An antibody Fv against a Brevundimonas DUF4440 protein

A phenylalanine sits between an aspartate and an arginine on a strand of the target, a DUF4440 domain-containing protein from Brevundimonas. Loops and helices surround this strand to complete the site. Every structure and effect described here comes from computational prediction, and none has been confirmed by experiment.

The target sequence, which may be one domain of the protein, is: MSLAALTAVALLAAPPELQAAPFPTPPQALPAPATAGQCRPDPASAETPEALARRFHDIAFQQDIEAMAALLAPGAVLLNAHDDFRMSDTDFLSLLGVGRAGRTEIVQTLTSGAAAVLRERTATGGEILLVVQTDGGCVTGVTSFYD

The starting Fv is: VH: EVQLQESGPSLVKPSQTLSLTCSVTGDSIDIGALSWIRKFPGNKLEYMGYIKKDGSAYYHPSLKSRISITRDTSKNQHYLQLSSVTTEDTATYYCANINGEYWGEGTLVTVSA VL: DIVLTQSPATLSVTPGDSVSLSCRASQSVDVFLHWYQQKSHESPRLLIKYFYILVSGIPSRFSGSGSGTDFTLSINSVETEDFGMYFCQQAFQHPRTFGGGTKLEIK

Here is the predicted structure of the unmutated complex.
Amino acid sequence: MSLAALTAVALLAAPPELQAAPFPTPPQALPAPATAGQCRPDPASAETPEALARRFHDIAFQQDIEAMAALLAPGAVLLNAHDDFRMSDTDFLSLLGVGRAGRTEIVQTLTSGAAAVLRERTATGGEILLVVQTDGGCVTGVTSFYD
Amino acid sequence: EVQLQESGPSLVKPSQTLSLTCSVTGDSIDIGALSWIRKFPGNKLEYMGYIKKDGSAYYHPSLKSRISITRDTSKNQHYLQLSSVTTEDTATYYCANINGEYWGEGTLVTVSA
Amino acid sequence: DIVLTQSPATLSVTPGDSVSLSCRASQSVDVFLHWYQQKSHESPRLLIKYFYILVSGIPSRFSGSGSGTDFTLSINSVETEDFGMYFCQQAFQHPRTFGGGTKLEIK
């Protein structure tokens, strides 16, 4: 089993019944240039880590690159903790535009300080744990665990 | 800048254990897991395995009975041991980070009687 | 194991030509397909990650495309420094595997 298949990017893969068209690969229809995270931490932000984590989850499913860039701090890291796989904010945003989103169900949330943890269930019954690090209304990192 | 360098013997006799070291130097950039990859004569590449930062390792199933990947974090060194080698293990051995961003220069190991 | 079949095995071209190198996977590897270049007496160099993302510092004449099982590395206007071996690699499933390579050589 490939551990890379269960990264944060793999959370965007749709189940067969929800899939749209294949990845767009025409030579002239290249994906938009890479975008970096644009969120600037604001100590006055009232948005909770749980609210930010739920927005991350929803925006990832919607594949909304602009909304995700507005949520991620510059240099945010997406990590698969199982095999230490790392993805930059720019790589994640580039792949968000071409991947397919599979909706997961959030079955449990926990918070600790500036972090929130989402326990998610896939359509096939698999479970994923996302640890979302936040600062001042921005997501600064996401670490995925899977079984 | 991060640099990787393989070292070890260039000639190993059949049935012996091949032992290589990968030295990691440079900035404290987090490179993730460290991999060993080998290139056979004829340009075939094989991904042998990797060691995570927590010290656990993954091995290619065909090598699992004779491979060991370990590390010494105090020396920033990673080690490959391949036991019971044959002439079919003759290859150039590389260490690389798991994302493939940094590679050592490679070291040719010949297994010959 | 996921088998990656690269074609052609050898491409003989003149500098200035545009070329495409194919990599076909025996099953879907999603977006987890990477391209490496290896010149004689050098280590592999990552060119393209996640099938289409150009690595920083790689010339823009290189591009990647594909879907799930069928991937292409394209080089617009080949330069003399581009000759060498090209490998695709999947990171979707263990064991991670490489294609057999395409040799790009001067005609």

The prefixes H: and L: mark the antibody's heavy and light chains, and unprefixed residues belong to the target. Numbering is sequential along each chain. Each candidate is made from and compared with the reference, the best design so far.

The first candidate carries L:I53F, which is expected to reduce affinity sharply. In the reference, L:Ile53 of CDR-L2 rests against Ser94 and Leu95 on a target helix. With phenylalanine there, no reliable placement of the Fv emerges. A rigid ring may be too bulky for a space that suits a compact, branched side chain.

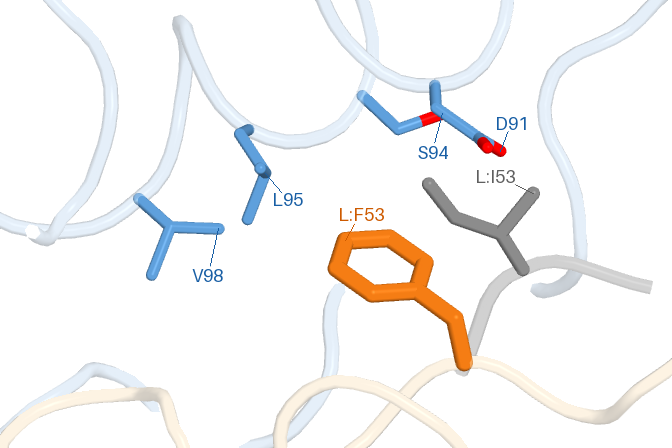
L:I53F near Asp91, Ser94, Leu95 and Val98, with the old side chain gray, the new one orange and target residues blue. The close-ups each come from a single predicted structure, whose polar contacts are dashed; only those that persist from model to model count as bonds in the text.

With L:F92A, in CDR-L3, computed binding is essentially unchanged. L:Phe92 lies against Ser2, near the target's N terminus, whereas the alanine uses its backbone to hydrogen-bond to Ser2, Leu3 and Ala4. L:Arg96 also reaches Leu3, while H:Lys53 stops packing against Asp84. These gains and losses may cancel, and the reference stands.

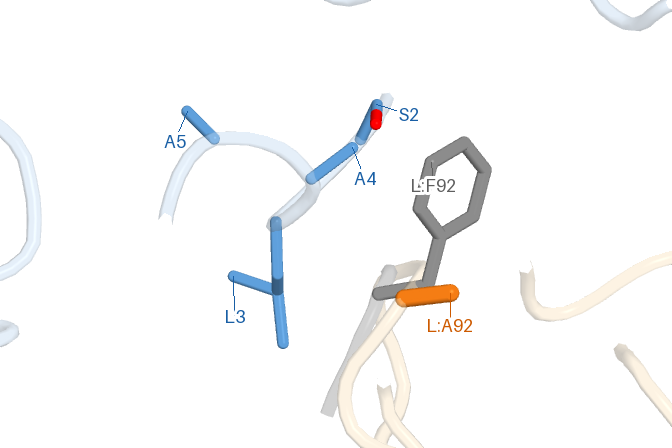
L:F92A beside Ser2, Leu3, Ala4 and Ala5.

L:F92L likewise leaves predicted affinity about where it was, and is not kept. The leucine contacts Ala5 in place of Ser2, suggesting that the N-terminal segment has no particular need for a ring here.

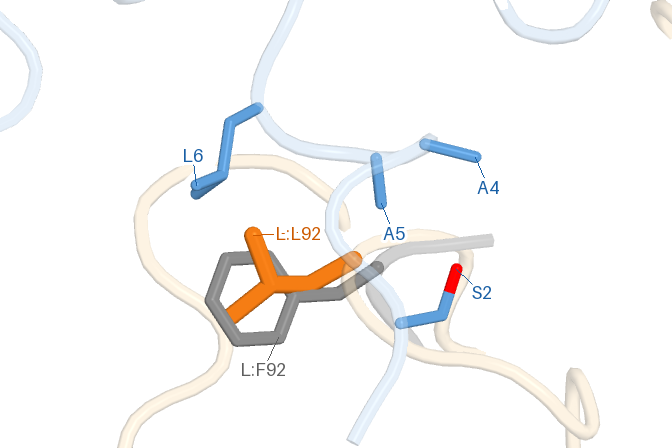
L:F92L with Ser2, Ala4, Ala5 and Leu6.

Computed binding goes down steeply with L:Y50G. L:Tyr50, in CDR-L2, covers Phe85 and Met87 on the strand and Leu95 on the helix. Glycine offers no side chain to this hydrophobic patch, a likely reason why the complex can no longer be modelled with confidence.

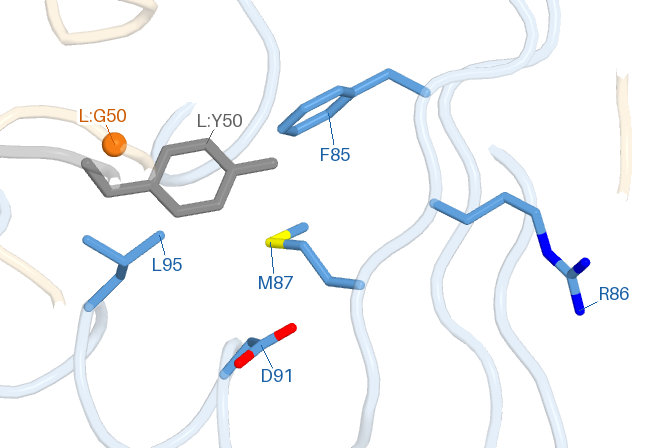
L:Y50G facing Phe85, Arg86, Met87, Asp91 and Leu95.

On the heavy chain, H:Y50H is expected to enhance affinity, and this candidate becomes the reference. The CDR-H2 tyrosine presses against Asp83, which the histidine only grazes, so the contacts do not account for the gain. A smaller polar ring may simply be an easier neighbour for a carboxylate.

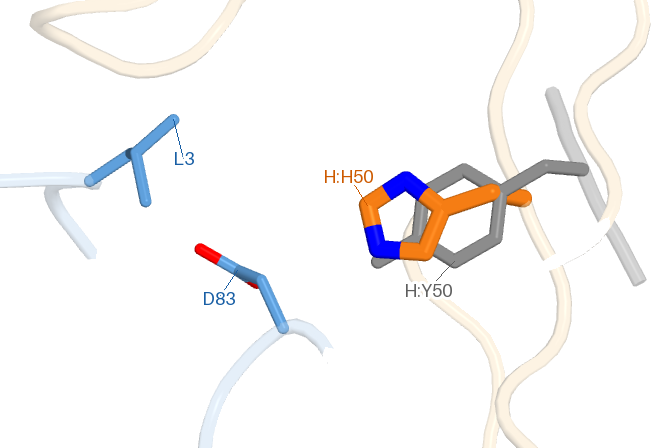
H:Y50H with Leu3 and Asp83.

For L:F32W/L:R96W, computed binding goes up, and both mutations are carried forward. In CDR-L1, L:Phe32 contacts Ala5 and Leu6, whereas L:Trp32 lies against Leu11, Phe85 and Met87. In CDR-L3, L:Arg96 contacts Leu3, whereas L:Trp96 meets Asp83. The Fv shifts on the target, bringing H:His50 against Asp83 and taking L:His94 away from Met1 and Leu3. Trading N-terminal contacts for the strand and its adjoining loop plausibly helps, but neither tryptophan can be credited alone.

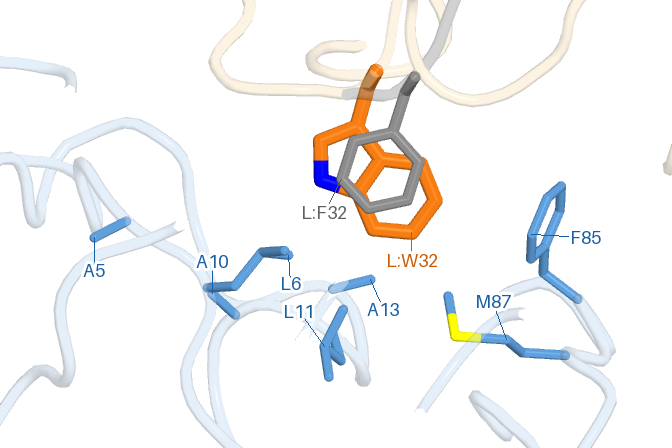
L:F32W among Ala5, Leu6, Ala10, Leu11, Ala13, Phe85 and Met87.

L:A91P is expected to enhance affinity as well, and joins the reference. The CDR-L3 alanine has no persistent contact with the target, while the proline sits against Phe85. Its nonpolar ring suits an aromatic partner, and its restricted backbone may also steady the loop.

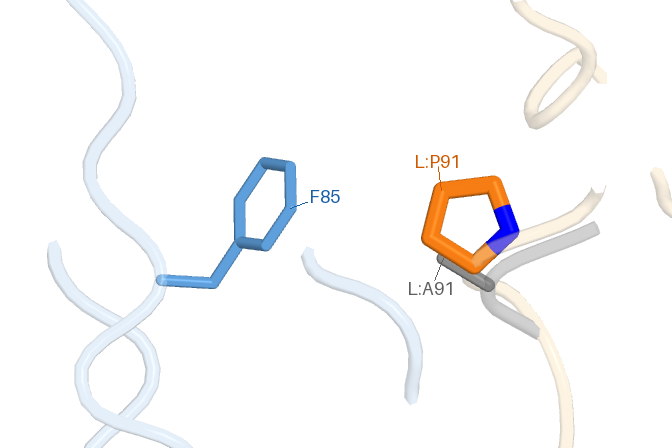
L:A91P next to Phe85.

A large fall in computed binding follows L:Y50K. The tyrosine now contacts Asp91 as well as Phe85, Met87 and Leu95. Lysine might in principle pair with that aspartate, but the prediction yields no dependable arrangement of the complex. As with glycine, the probable cause is the loss of a broad ring over a mostly hydrophobic surface.

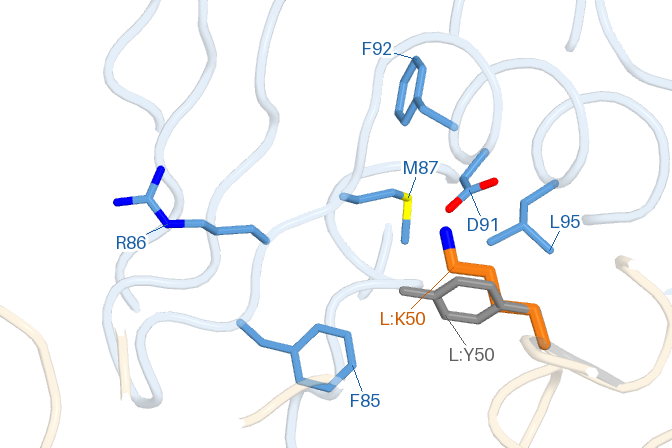
L:Y50K, laid onto the earlier design's pose, with the target's Phe85, Arg86, Met87, Asp91, Phe92 and Leu95.

The combination H:K52G/L:F51Y is expected to reduce affinity greatly. H:Lys52, in CDR-H2, hydrogen-bonds to the backbone of Ala81 and His82 and lies along Asp83 and Asp84, where a positive charge is well placed. Glycine keeps only a faint contact with Asp84. In CDR-L2, L:Phe51 contacts Val98, but the tyrosine meets Phe23 instead. L:Tyr52 exchanges Pro31 for Pro26, and L:Pro91 leaves Phe85. Losing the lysine is a plausible cause, although the pair does not separate the effects of its mutations.

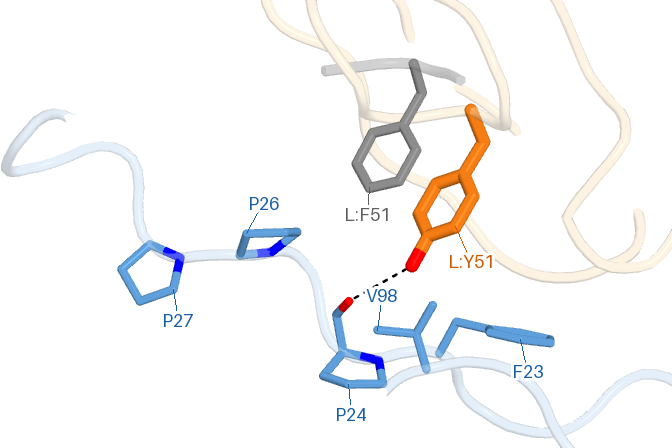
L:F51Y with Phe23, Pro24, Pro26, Pro27 and Val98.

L:Q27T makes no appreciable difference to computed binding and is set aside. The CDR-L1 glutamine only brushes Pro16, and the shorter threonine has no lasting contact, so there seems to be little to lose at this edge of the interface.

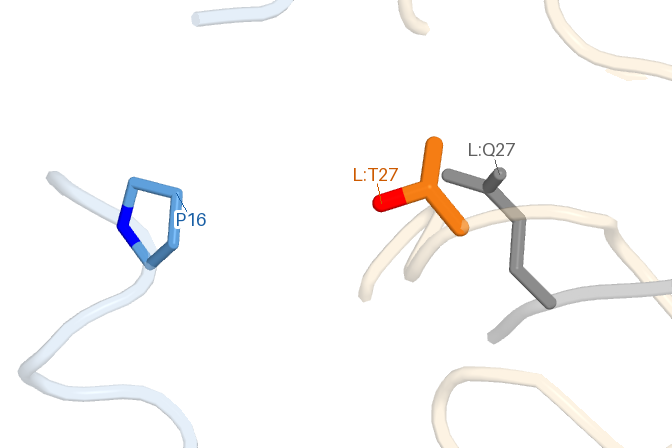
L:Q27T near Pro16.

Tried on the present reference, L:F92L is again predicted to be neutral. L:Phe92 now rests on Leu3, and the leucine finds no consistent partner. The Leu3 contact appears dispensable, though the phenylalanine stays.

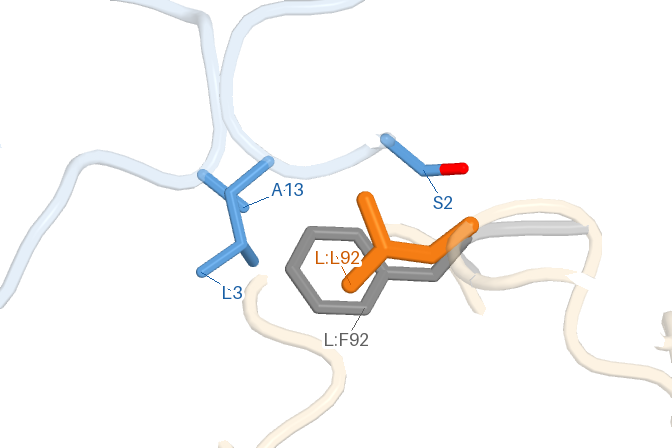
L:F92L with Ser2, Leu3 and Ala13, the old binder laid onto the new pose.

The reversion L:W32F leaves computed binding roughly level, and the reference is retained. L:Trp32 spans Leu11, Ala13, Phe85 and Met87, while phenylalanine just skims Leu11, and L:Tyr52 loses Pro31. The contacts do not explain why this costs so little. L:Trp96 may have supplied much of the earlier joint gain, although L:Pro91 has since been added and could be compensating.

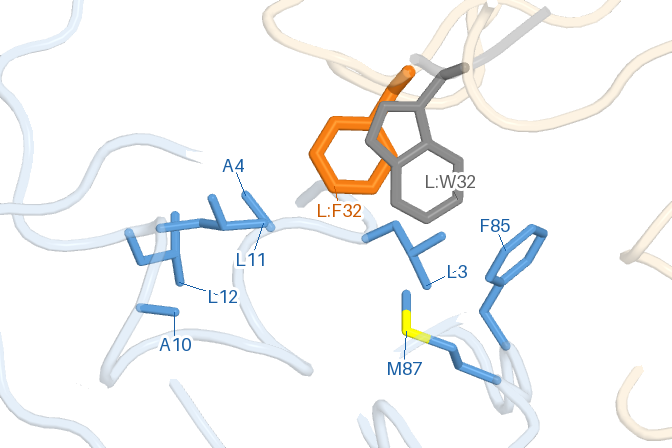
L:W32F with Leu3, Ala4, Ala10, Leu11, Leu12, Phe85 and Met87.

Nor is L:W32Y expected to alter affinity much, so tryptophan remains. The tyrosine replaces the indole's hydrophobic contacts with a hydrogen bond to the backbone of Leu11. Since phenylalanine does about as well without that bond, the position seems broadly tolerant of aromatic residues.

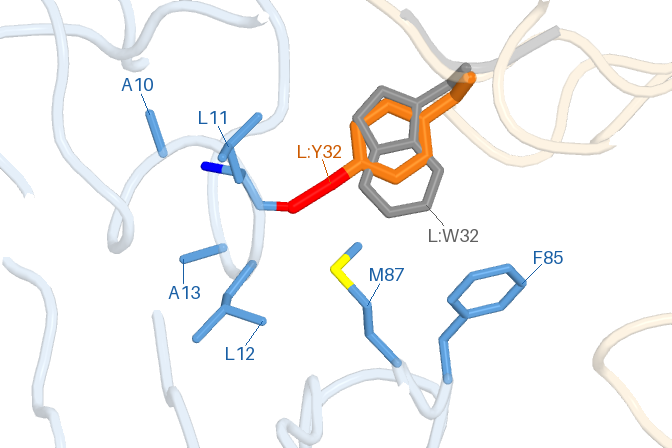
L:W32Y with Ala10, Leu11, Leu12, Ala13, Phe85 and Met87.

Computed binding goes down with H:N99K/L:Y50F. H:Asn99, in CDR-H3, contacts Phe85 and hydrogen-bonds to the backbone of Arg86, and lysine preserves only the Phe85 contact. L:Phe50 still covers Phe85, Met87 and Leu95 but, lacking the hydroxyl, loses Asp91. L:Pro91 and L:Trp96 also come away from Phe85. The lost hydrogen bond, a positive charge near Arg86 or the missing hydroxyl could each contribute.

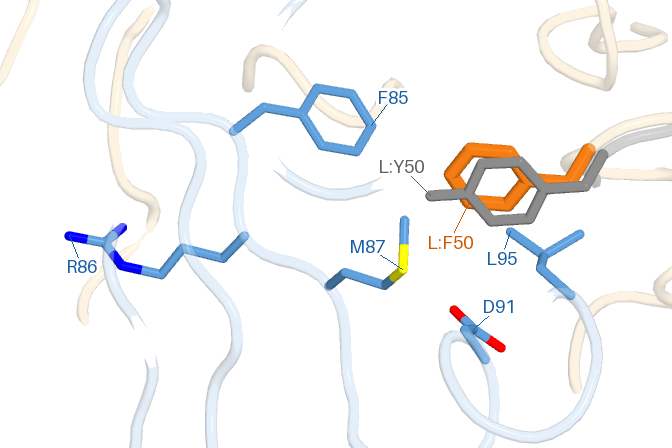
L:Y50F against Phe85, Arg86, Met87, Asp91 and Leu95.

L:Q93I has no clear effect on predicted affinity and is not adopted. The CDR-L3 glutamine lies against Pro16, while isoleucine only just reaches Ala14. Added hydrophobicity seems to gain nothing where there is so little to bury it against.

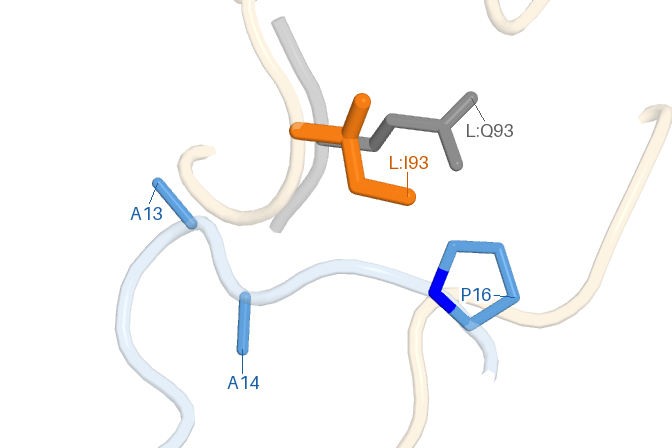
L:Q93I near Ala13, Ala14 and Pro16.

The best design overall carries H:Y50H/L:F32W/L:A91P/L:R96W. Its interface is modelled with confidence, and its computed binding is far above that of the starting Fv.

Its sequence is: VH: EVQLQESGPSLVKPSQTLSLTCSVTGDSIDIGALSWIRKFPGNKLEYMGHIKKDGSAYYHPSLKSRISITRDTSKNQHYLQLSSVTTEDTATYYCANINGEYWGEGTLVTVSA VL: DIVLTQSPATLSVTPGDSVSLSCRASQSVDVWLHWYQQKSHESPRLLIKYFYILVSGIPSRFSGSGSGTDFTLSINSVETEDFGMYFCQQPFQHPWTFGGGTKLEIK

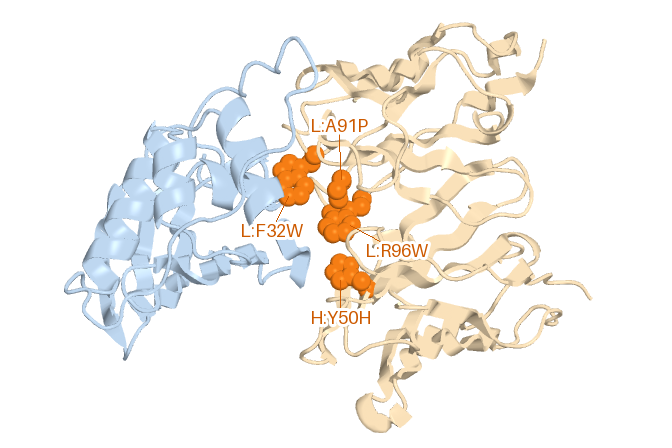
The whole final complex, with the target pale blue, the binder pale orange and side chains that differ from the start as orange spheres.

For this target, the predictions favor a binder that surrounds Phe85 and covers the neighbouring Met87 and Leu95. They favor tyrosine at L:50, a compact hydrophobic residue at L:53 and proline at L:91, with tryptophan at L:96 reaching both Phe85 and Asp83. Any of the aromatics tried serves at L:32.

Around this core, the favored model has polar partners for the loop and strand. H:His50 and L:His94 hydrogen-bond to Asp83, H:Lys52 to the backbone of Ala81 and His82, and H:Asn99 to that of Arg86. Salt bridges from H:Asp30 to Arg86 and from L:Lys49 to Asp91 are also present, though untested by mutation.

The predictions argue against glycine or lysine at L:50, phenylalanine at L:53, and the pairs H:K52G/L:F51Y and H:N99K/L:Y50F. Positions L:27, L:92 and L:93, which face the target's N-terminal stretch, appear to tolerate the mutations tried but gain nothing from them.